Designing a small binder for a beta/gamma crystallin

The surface covered by the binder is a stretch of beta strands, the loops around them and the start of a helix, with charged and nonpolar side chains lying side by side. It belongs to a beta/gamma crystallin from Betaproteobacteria, and the binder is a helical protein of 90 residues. All structures and binding outcomes here come from computer prediction, and none from experiment.

Target sequence: MHFSPLLLTLTAFAFTSIFTFLPKDAQSETLIPRSMPGDKGKYYLLESMRTGNIVRSLHKRVGIDTVDFTRTETNCKNRQMRVLGSGEGEQDIKESPTPWFDLVPGSSKSDLANFVCKW

Starting binder: MSEKELEELTYEEFKELVIEKYEEFVEEVEENEELYDKEAKKFVEKVKELAERVKGSEKVRNVIIQMSFFDYDVPVYIKHLIEVLEEEMQ

This is the structural model for those sequences.
């Protein structure tokens, strides 16, 4: 009965190589449906993570000649949101947290909250 | 803020100035649709400046905060802001 040490080492290299090729920066973006007309831009959810009643999200607006990135926290239980920061690039988000605010019906913030809280 | 003191605005004066600036915004973007984002930002900044002159309720402040971070929803926020101001003037 022969278990080759060479065979075990080749297996270890194969596993290591597989993990190093997984892209970490691959993002999908999902269009956030808008409930009201008015704004000419399109809104995309880039990231969301739910912990209990709080959804922490990254979204962007692609306008006519602007792109804006915003991080938010949404409390799905009490229907409030706060902005954590915004910027013109994902790496340019300036931390500037707001108080928690009630959502304005028909706004992009309200539409984002409905989308991520699955109301 | 300039070196001059800012006069406090009543809710009625604030509403009238916001409507005037909104009408200017609408006129500009109807003639120049490609300027929507620029004009929306400019409009929101003007509303923020006017709001510094108003002793507003928490509800009014919350609307201004939301405009500041999703400032392209101009028709939606203006409709809501006017409704809040009119309700509170009663």

Each trial alters the running best, initially the starting binder, and is compared with it. Changed residues always belong to the binder, and the partners they touch belong to the target.

The first trial, E39A, replaces a glutamate in helix 2 that has no lasting contact with the target. The change is predicted to improve binding and joins the running best. Alanine makes no lasting contact either, so the interface does not explain the gain, although alanine generally suits helices.

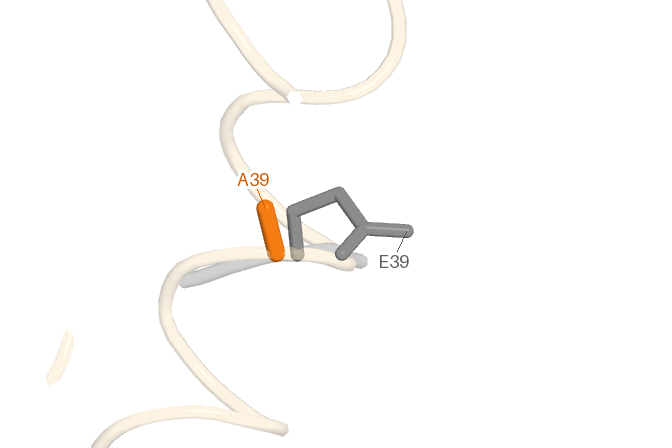
E39A is shown with no target residue near enough to draw; in all close-ups the old side chain is gray, the new one orange and the target blue. These views use one predicted model apiece and draw its polar contacts as dashes; some don't hold up in repeat predictions, and the text doesn't count them.

Q66E acts on helix 3, where Gln66 rests against Phe101 and Val104 and hydrogen bonds to the backbone of Asp102. The variant scores below the running best and is dropped. Glutamate keeps the packing but loses the hydrogen bond. It lacks glutamine's side-chain donor, and its charge probably sits poorly among nonpolar groups.

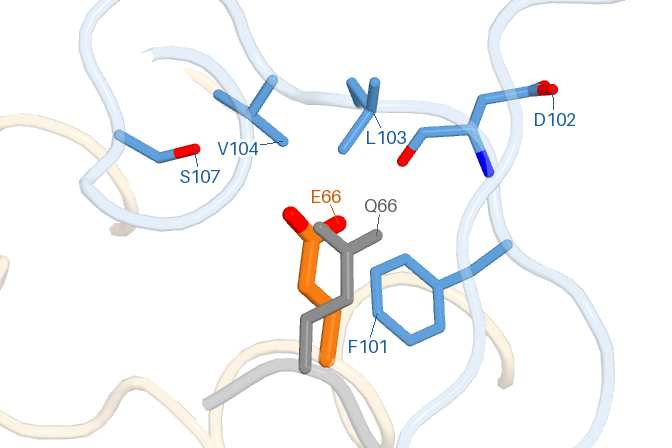
Q66E is shown with target residues Phe101, Asp102 and Val104.

F70W/Y72D changes two residues in the loop after helix 3. Phe70 leans on Lys109, while Tyr72 lies against Arg61 and Asp68 and hydrogen bonds to the latter. Predicted binding is about the same, and the pair is not kept. Trp70 touches Tyr43 and Lys109. Asp72 forms a salt bridge with Arg61 and hydrogen bonds to Tyr43 and the backbone of Lys40 and Gly41, but approaches the like charge of Asp39. Gains and losses may cancel.

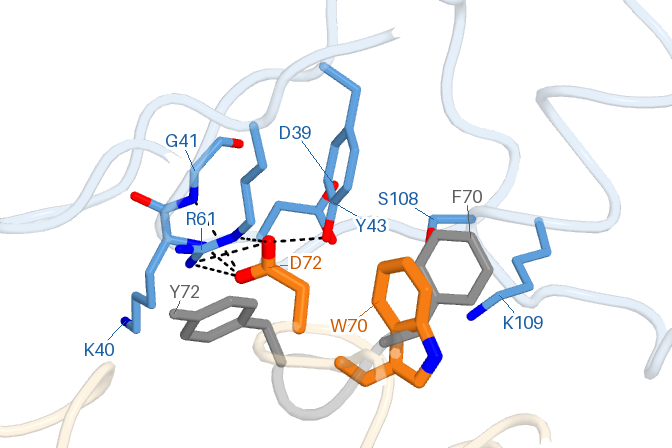
F70W/Y72D is shown with target residues including Asp39, Tyr43, Arg61 and Lys109.

Y72E alters only the tyrosine lying against Arg61 and Asp68. It gives a poorer predicted binder and is set aside. Glutamate forms a salt bridge with Arg61 but loses Asp68. It also lacks the hydrogen bonds that aspartate found, so one salt bridge seems too little to replace the ring.

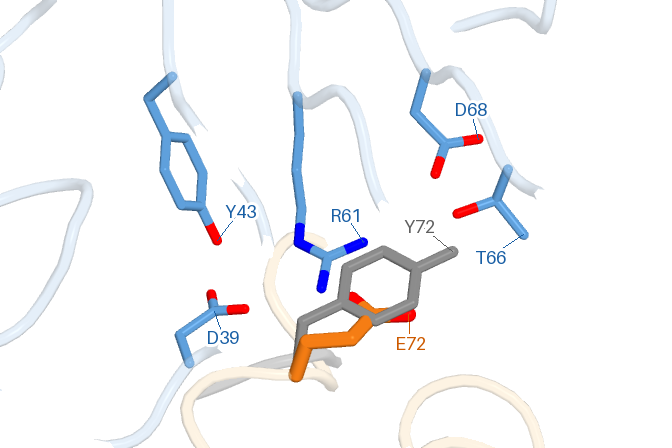
Y72E is shown with target residues Arg61, Thr66 and Asp68.

D37R/Y77W involves two helices. Asp37, in helix 2, pairs with Arg61 and hydrogen bonds to Thr66 and the backbone of Ile64 and Asp65; Tyr77, in helix 4, covers Val104 and Ser107. Together the changes are predicted to impair binding greatly, and both are discarded. Arg37 trades that network for a salt bridge with Asp68, and Trp77 retains only Val104. The lost network is a plausible cause, but neither change is tested alone.

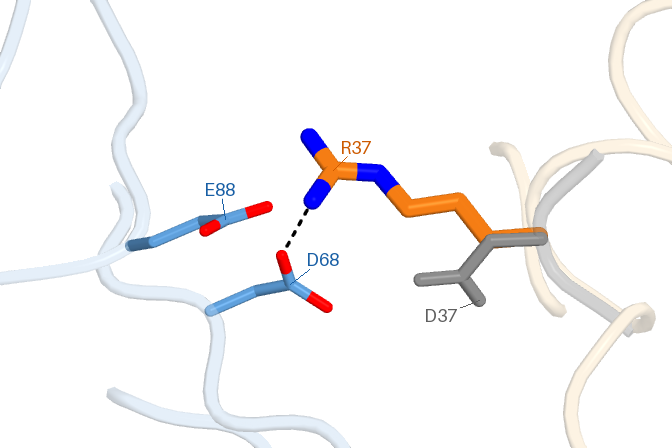
D37R is shown with target residues Asp68 and Glu88, the old binder laid onto the new pose.

Y72R puts a positive charge in place of the ring beside Arg61 and Asp68. This variant scores far below the running best, which stays as it is. Arginine pairs with Asp68 but crowds the like charge of Arg61, and the binder's Asp37 loses its hydrogen bond to Ile64 and its packing on Thr66. With opposite charges side by side, this site may be hard for a long charged residue to satisfy.

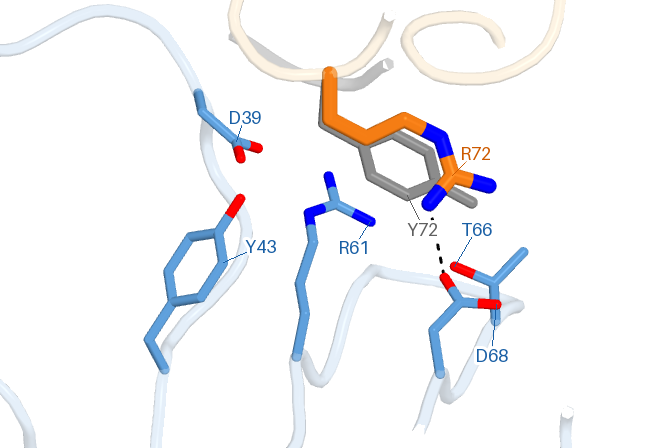
Y72R is shown with target residues Tyr43, Arg61 and Asp68.

F70L exchanges the ring that leans on Lys109 for a branched aliphatic side chain. Predicted binding holds level, and the change is not adopted. Leucine settles against Asp68, while the binder's Asp71 gains a salt bridge with Lys109. Position 70 apparently does not need a ring.

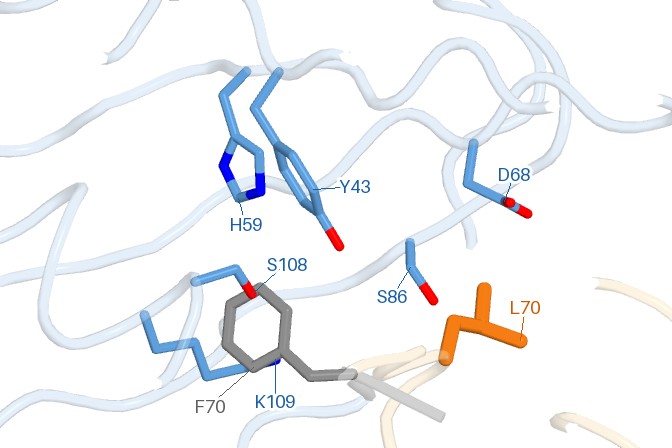
F70L is shown with target residues Asp68, Ser86 and Lys109.

F70W/D73P changes Phe70, against Lys109, along with Asp73 in the same loop. Asp73 forms a salt bridge with Arg34, touches Ser107 and hydrogen bonds to both the side chain and backbone of Ser108. The result is a poorer predicted binder, not carried forward. Trp70 moves to Asp68, Pro73 only grazes the target, and the binder's Tyr72 loses its Arg61 contact and Asp68 hydrogen bond. Proline, which cannot reproduce aspartate's bonds, is the likelier culprit, though it is not isolated.

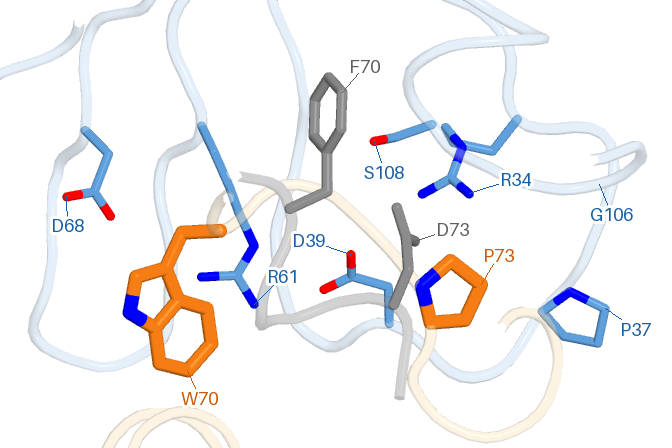
F70W/D73P is shown with target residues including Arg34, Asp68 and Ser108.

Y36N/F69L replaces two aromatic residues. Tyr36, in helix 2, lies on Gly38 and Asp39, and the loop residue Phe69 covers Val83, Ser86 and Thr98. The pair scores far below the running best and is dropped. Asn36 has no lasting partner, whereas Leu69 still reaches Val83 and Thr98 and adds Phe101. That points tentatively to the loss of Tyr36.

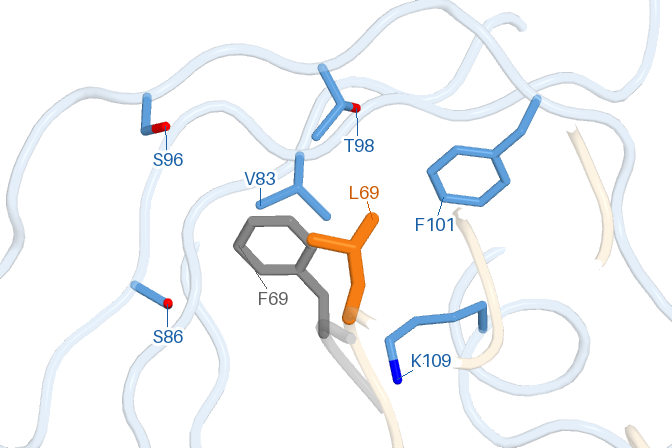
F69L is shown with target residues Val83, Ser86, Thr98 and Phe101.

D73G/Y77M removes the aspartate bonded to Arg34 and Ser108 and the tyrosine covering Val104 and Ser107. A large loss of binding is predicted, and neither change is kept. The binder can no longer be placed with confidence, so new contacts cannot be read. Glycine has no side chain to make aspartate's bonds and may loosen the loop, but methionine could share the blame.

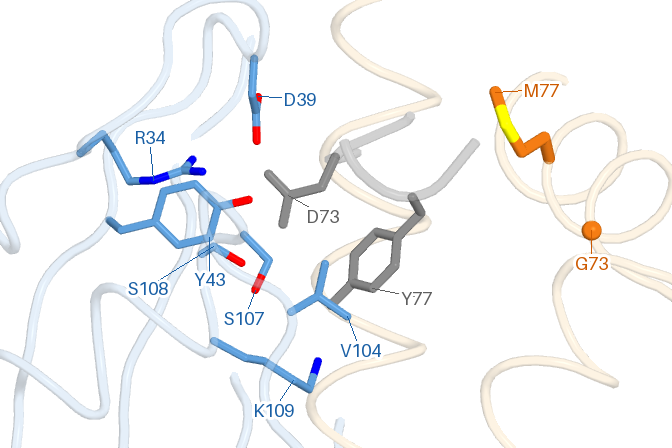
D73G/Y77M is shown with target residues Arg34, Val104 and Ser108, the variant laid onto the earlier design's pose.

Y36D/Q66I alters Tyr36, on Gly38 and Asp39, and Gln66, which touches Phe101, Val104 and the Asp102 backbone. The combination is predicted to impair binding and is left behind. Asp36 sits near the like charge of Asp65, and Ile66 keeps only Phe101. Repulsion, lost packing and the missing hydrogen bond could each contribute.

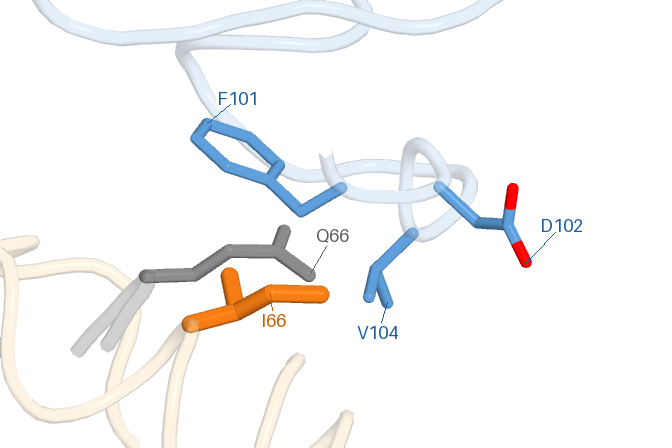
Q66I is shown with target residues Phe101, Asp102 and Val104.

N62S shortens a helix 3 residue that rests on Phe101. This makes a better predicted binder, which becomes the running best. Serine only brushes Phe101 and Asp102, so added contact does not explain the gain. A smaller side chain may let the helix sit more comfortably against this target loop.

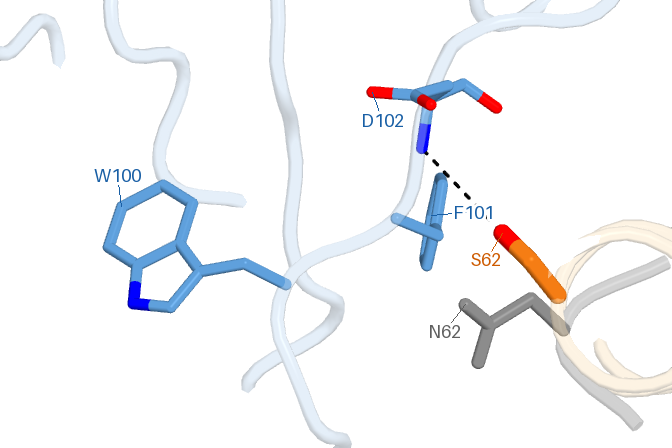
N62S is shown with target residues Trp100, Phe101 and Asp102.

Q66E is now tried alongside Ser62. Here Gln66 touches Phe101 and Val104 and hydrogen bonds to the backbone of Asp102 and Val104. The variant scores far below the running best and is discarded. Glutamate adds packing on Leu103 and Lys109 and keeps a bond to Val104, yet again loses the one to Asp102. Extra packing seems not to repay a missing donor and a partly buried charge.

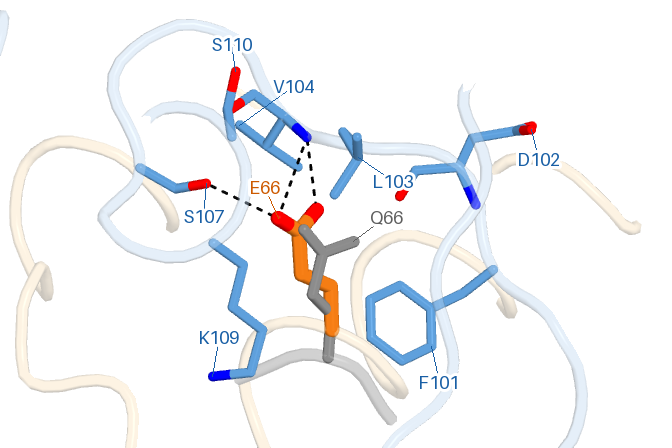
Q66E is shown with target residues Phe101, Asp102, Leu103, Val104 and Lys109.

E34L/S62K changes two peripheral residues: Glu34, in helix 2, skims Ile64 and Asp65, and Ser62 skims Phe101 and Asp102. Predicted binding is poorer, so the running best stands. Leu34 only brushes Ile64, Lys62 finds no lasting partner, and the binder's Gln66 loses its Val104 hydrogen bond. This fits a preference for a small residue at 62, though leucine may also matter.

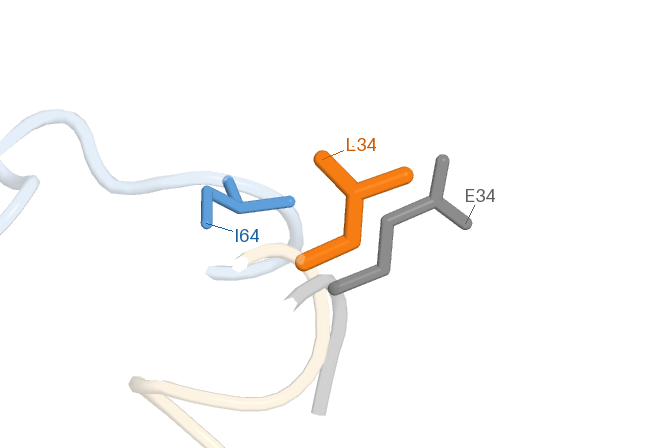
E34L is shown with target residue Ile64.

F69S/F70Y replaces neighboring phenylalanines. Phe69 covers Val83 and Thr98 and bonds through its backbone to Lys109, while Phe70 now lies on Asp68 and Ser86. The pair is predicted to improve binding, and both changes enter the running best. Ser69 keeps Val83 and the backbone bond, and Tyr70 keeps Ser86. Elsewhere, the binder's Asp37 gains a hydrogen bond to the target's Thr66 backbone, and its Gln66 meets Lys109. The binder may seat itself better, but neither change can be credited alone.

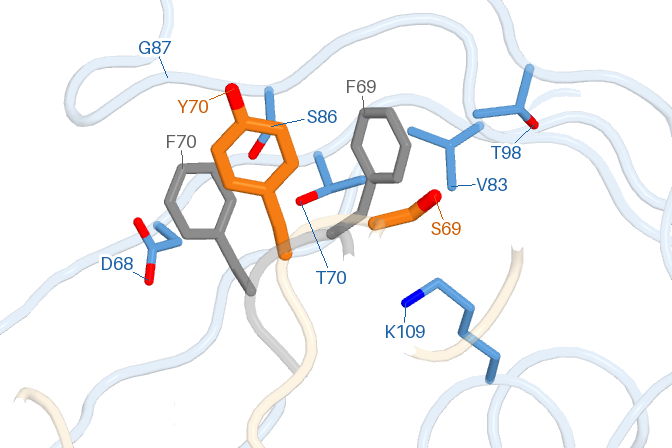
F69S/F70Y is shown with target residues Val83, Ser86, Thr98 and Lys109.

Y72F removes the hydroxyl from the tyrosine that lies on Arg61 and hydrogen bonds to Asp68. The variant scores about level and is not adopted. Phenylalanine still packs on both residues without the hydrogen bond, suggesting that the ring matters more than its hydroxyl.

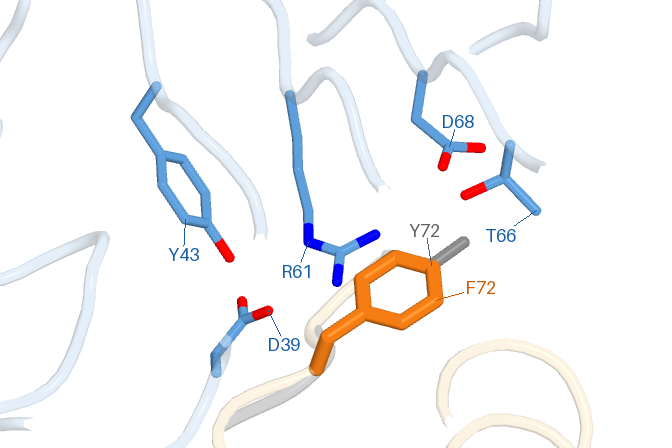
Y72F is shown with target residues Tyr43, Arg61 and Asp68.

The best design overall carries E39A/N62S/F69S/F70Y and is a far better predicted binder than the start. Its interface is modelled with confidence, and Ser62 now hydrogen bonds to the backbone of the target's Asp102.

Final binder: MSEKELEELTYEEFKELVIEKYEEFVEEVEENEELYDKAAKKFVEKVKELAERVKGSEKVRSVIIQMSSYDYDVPVYIKHLIEVLEEEMQ

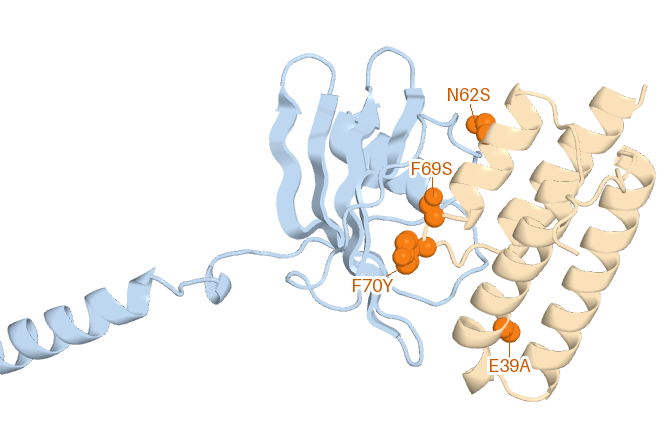
The final complex is shown with the target pale blue, the binder pale orange and the changed side chains as orange spheres.

The predictions favor a binder with a neutral hydrogen bond donor, glutamine, at position 66 against the target's Phe101 to Val104 stretch, and an aromatic ring at 72 over Arg61 and Asp68. They also favor keeping the binder's Asp37 facing Arg61, Asp73 facing Arg34 and Ser108, Tyr36 on Asp39 and Tyr77 on Val104, although these four are tested only in paired changes. Among binder positions with more freedom, 39 prefers alanine, 62 prefers a small serine, and 69 and 70 do well as serine and tyrosine together. The predictions argue against glutamate at 66, long charged side chains at 72, and giving up a network of hydrogen bonds for a single salt bridge.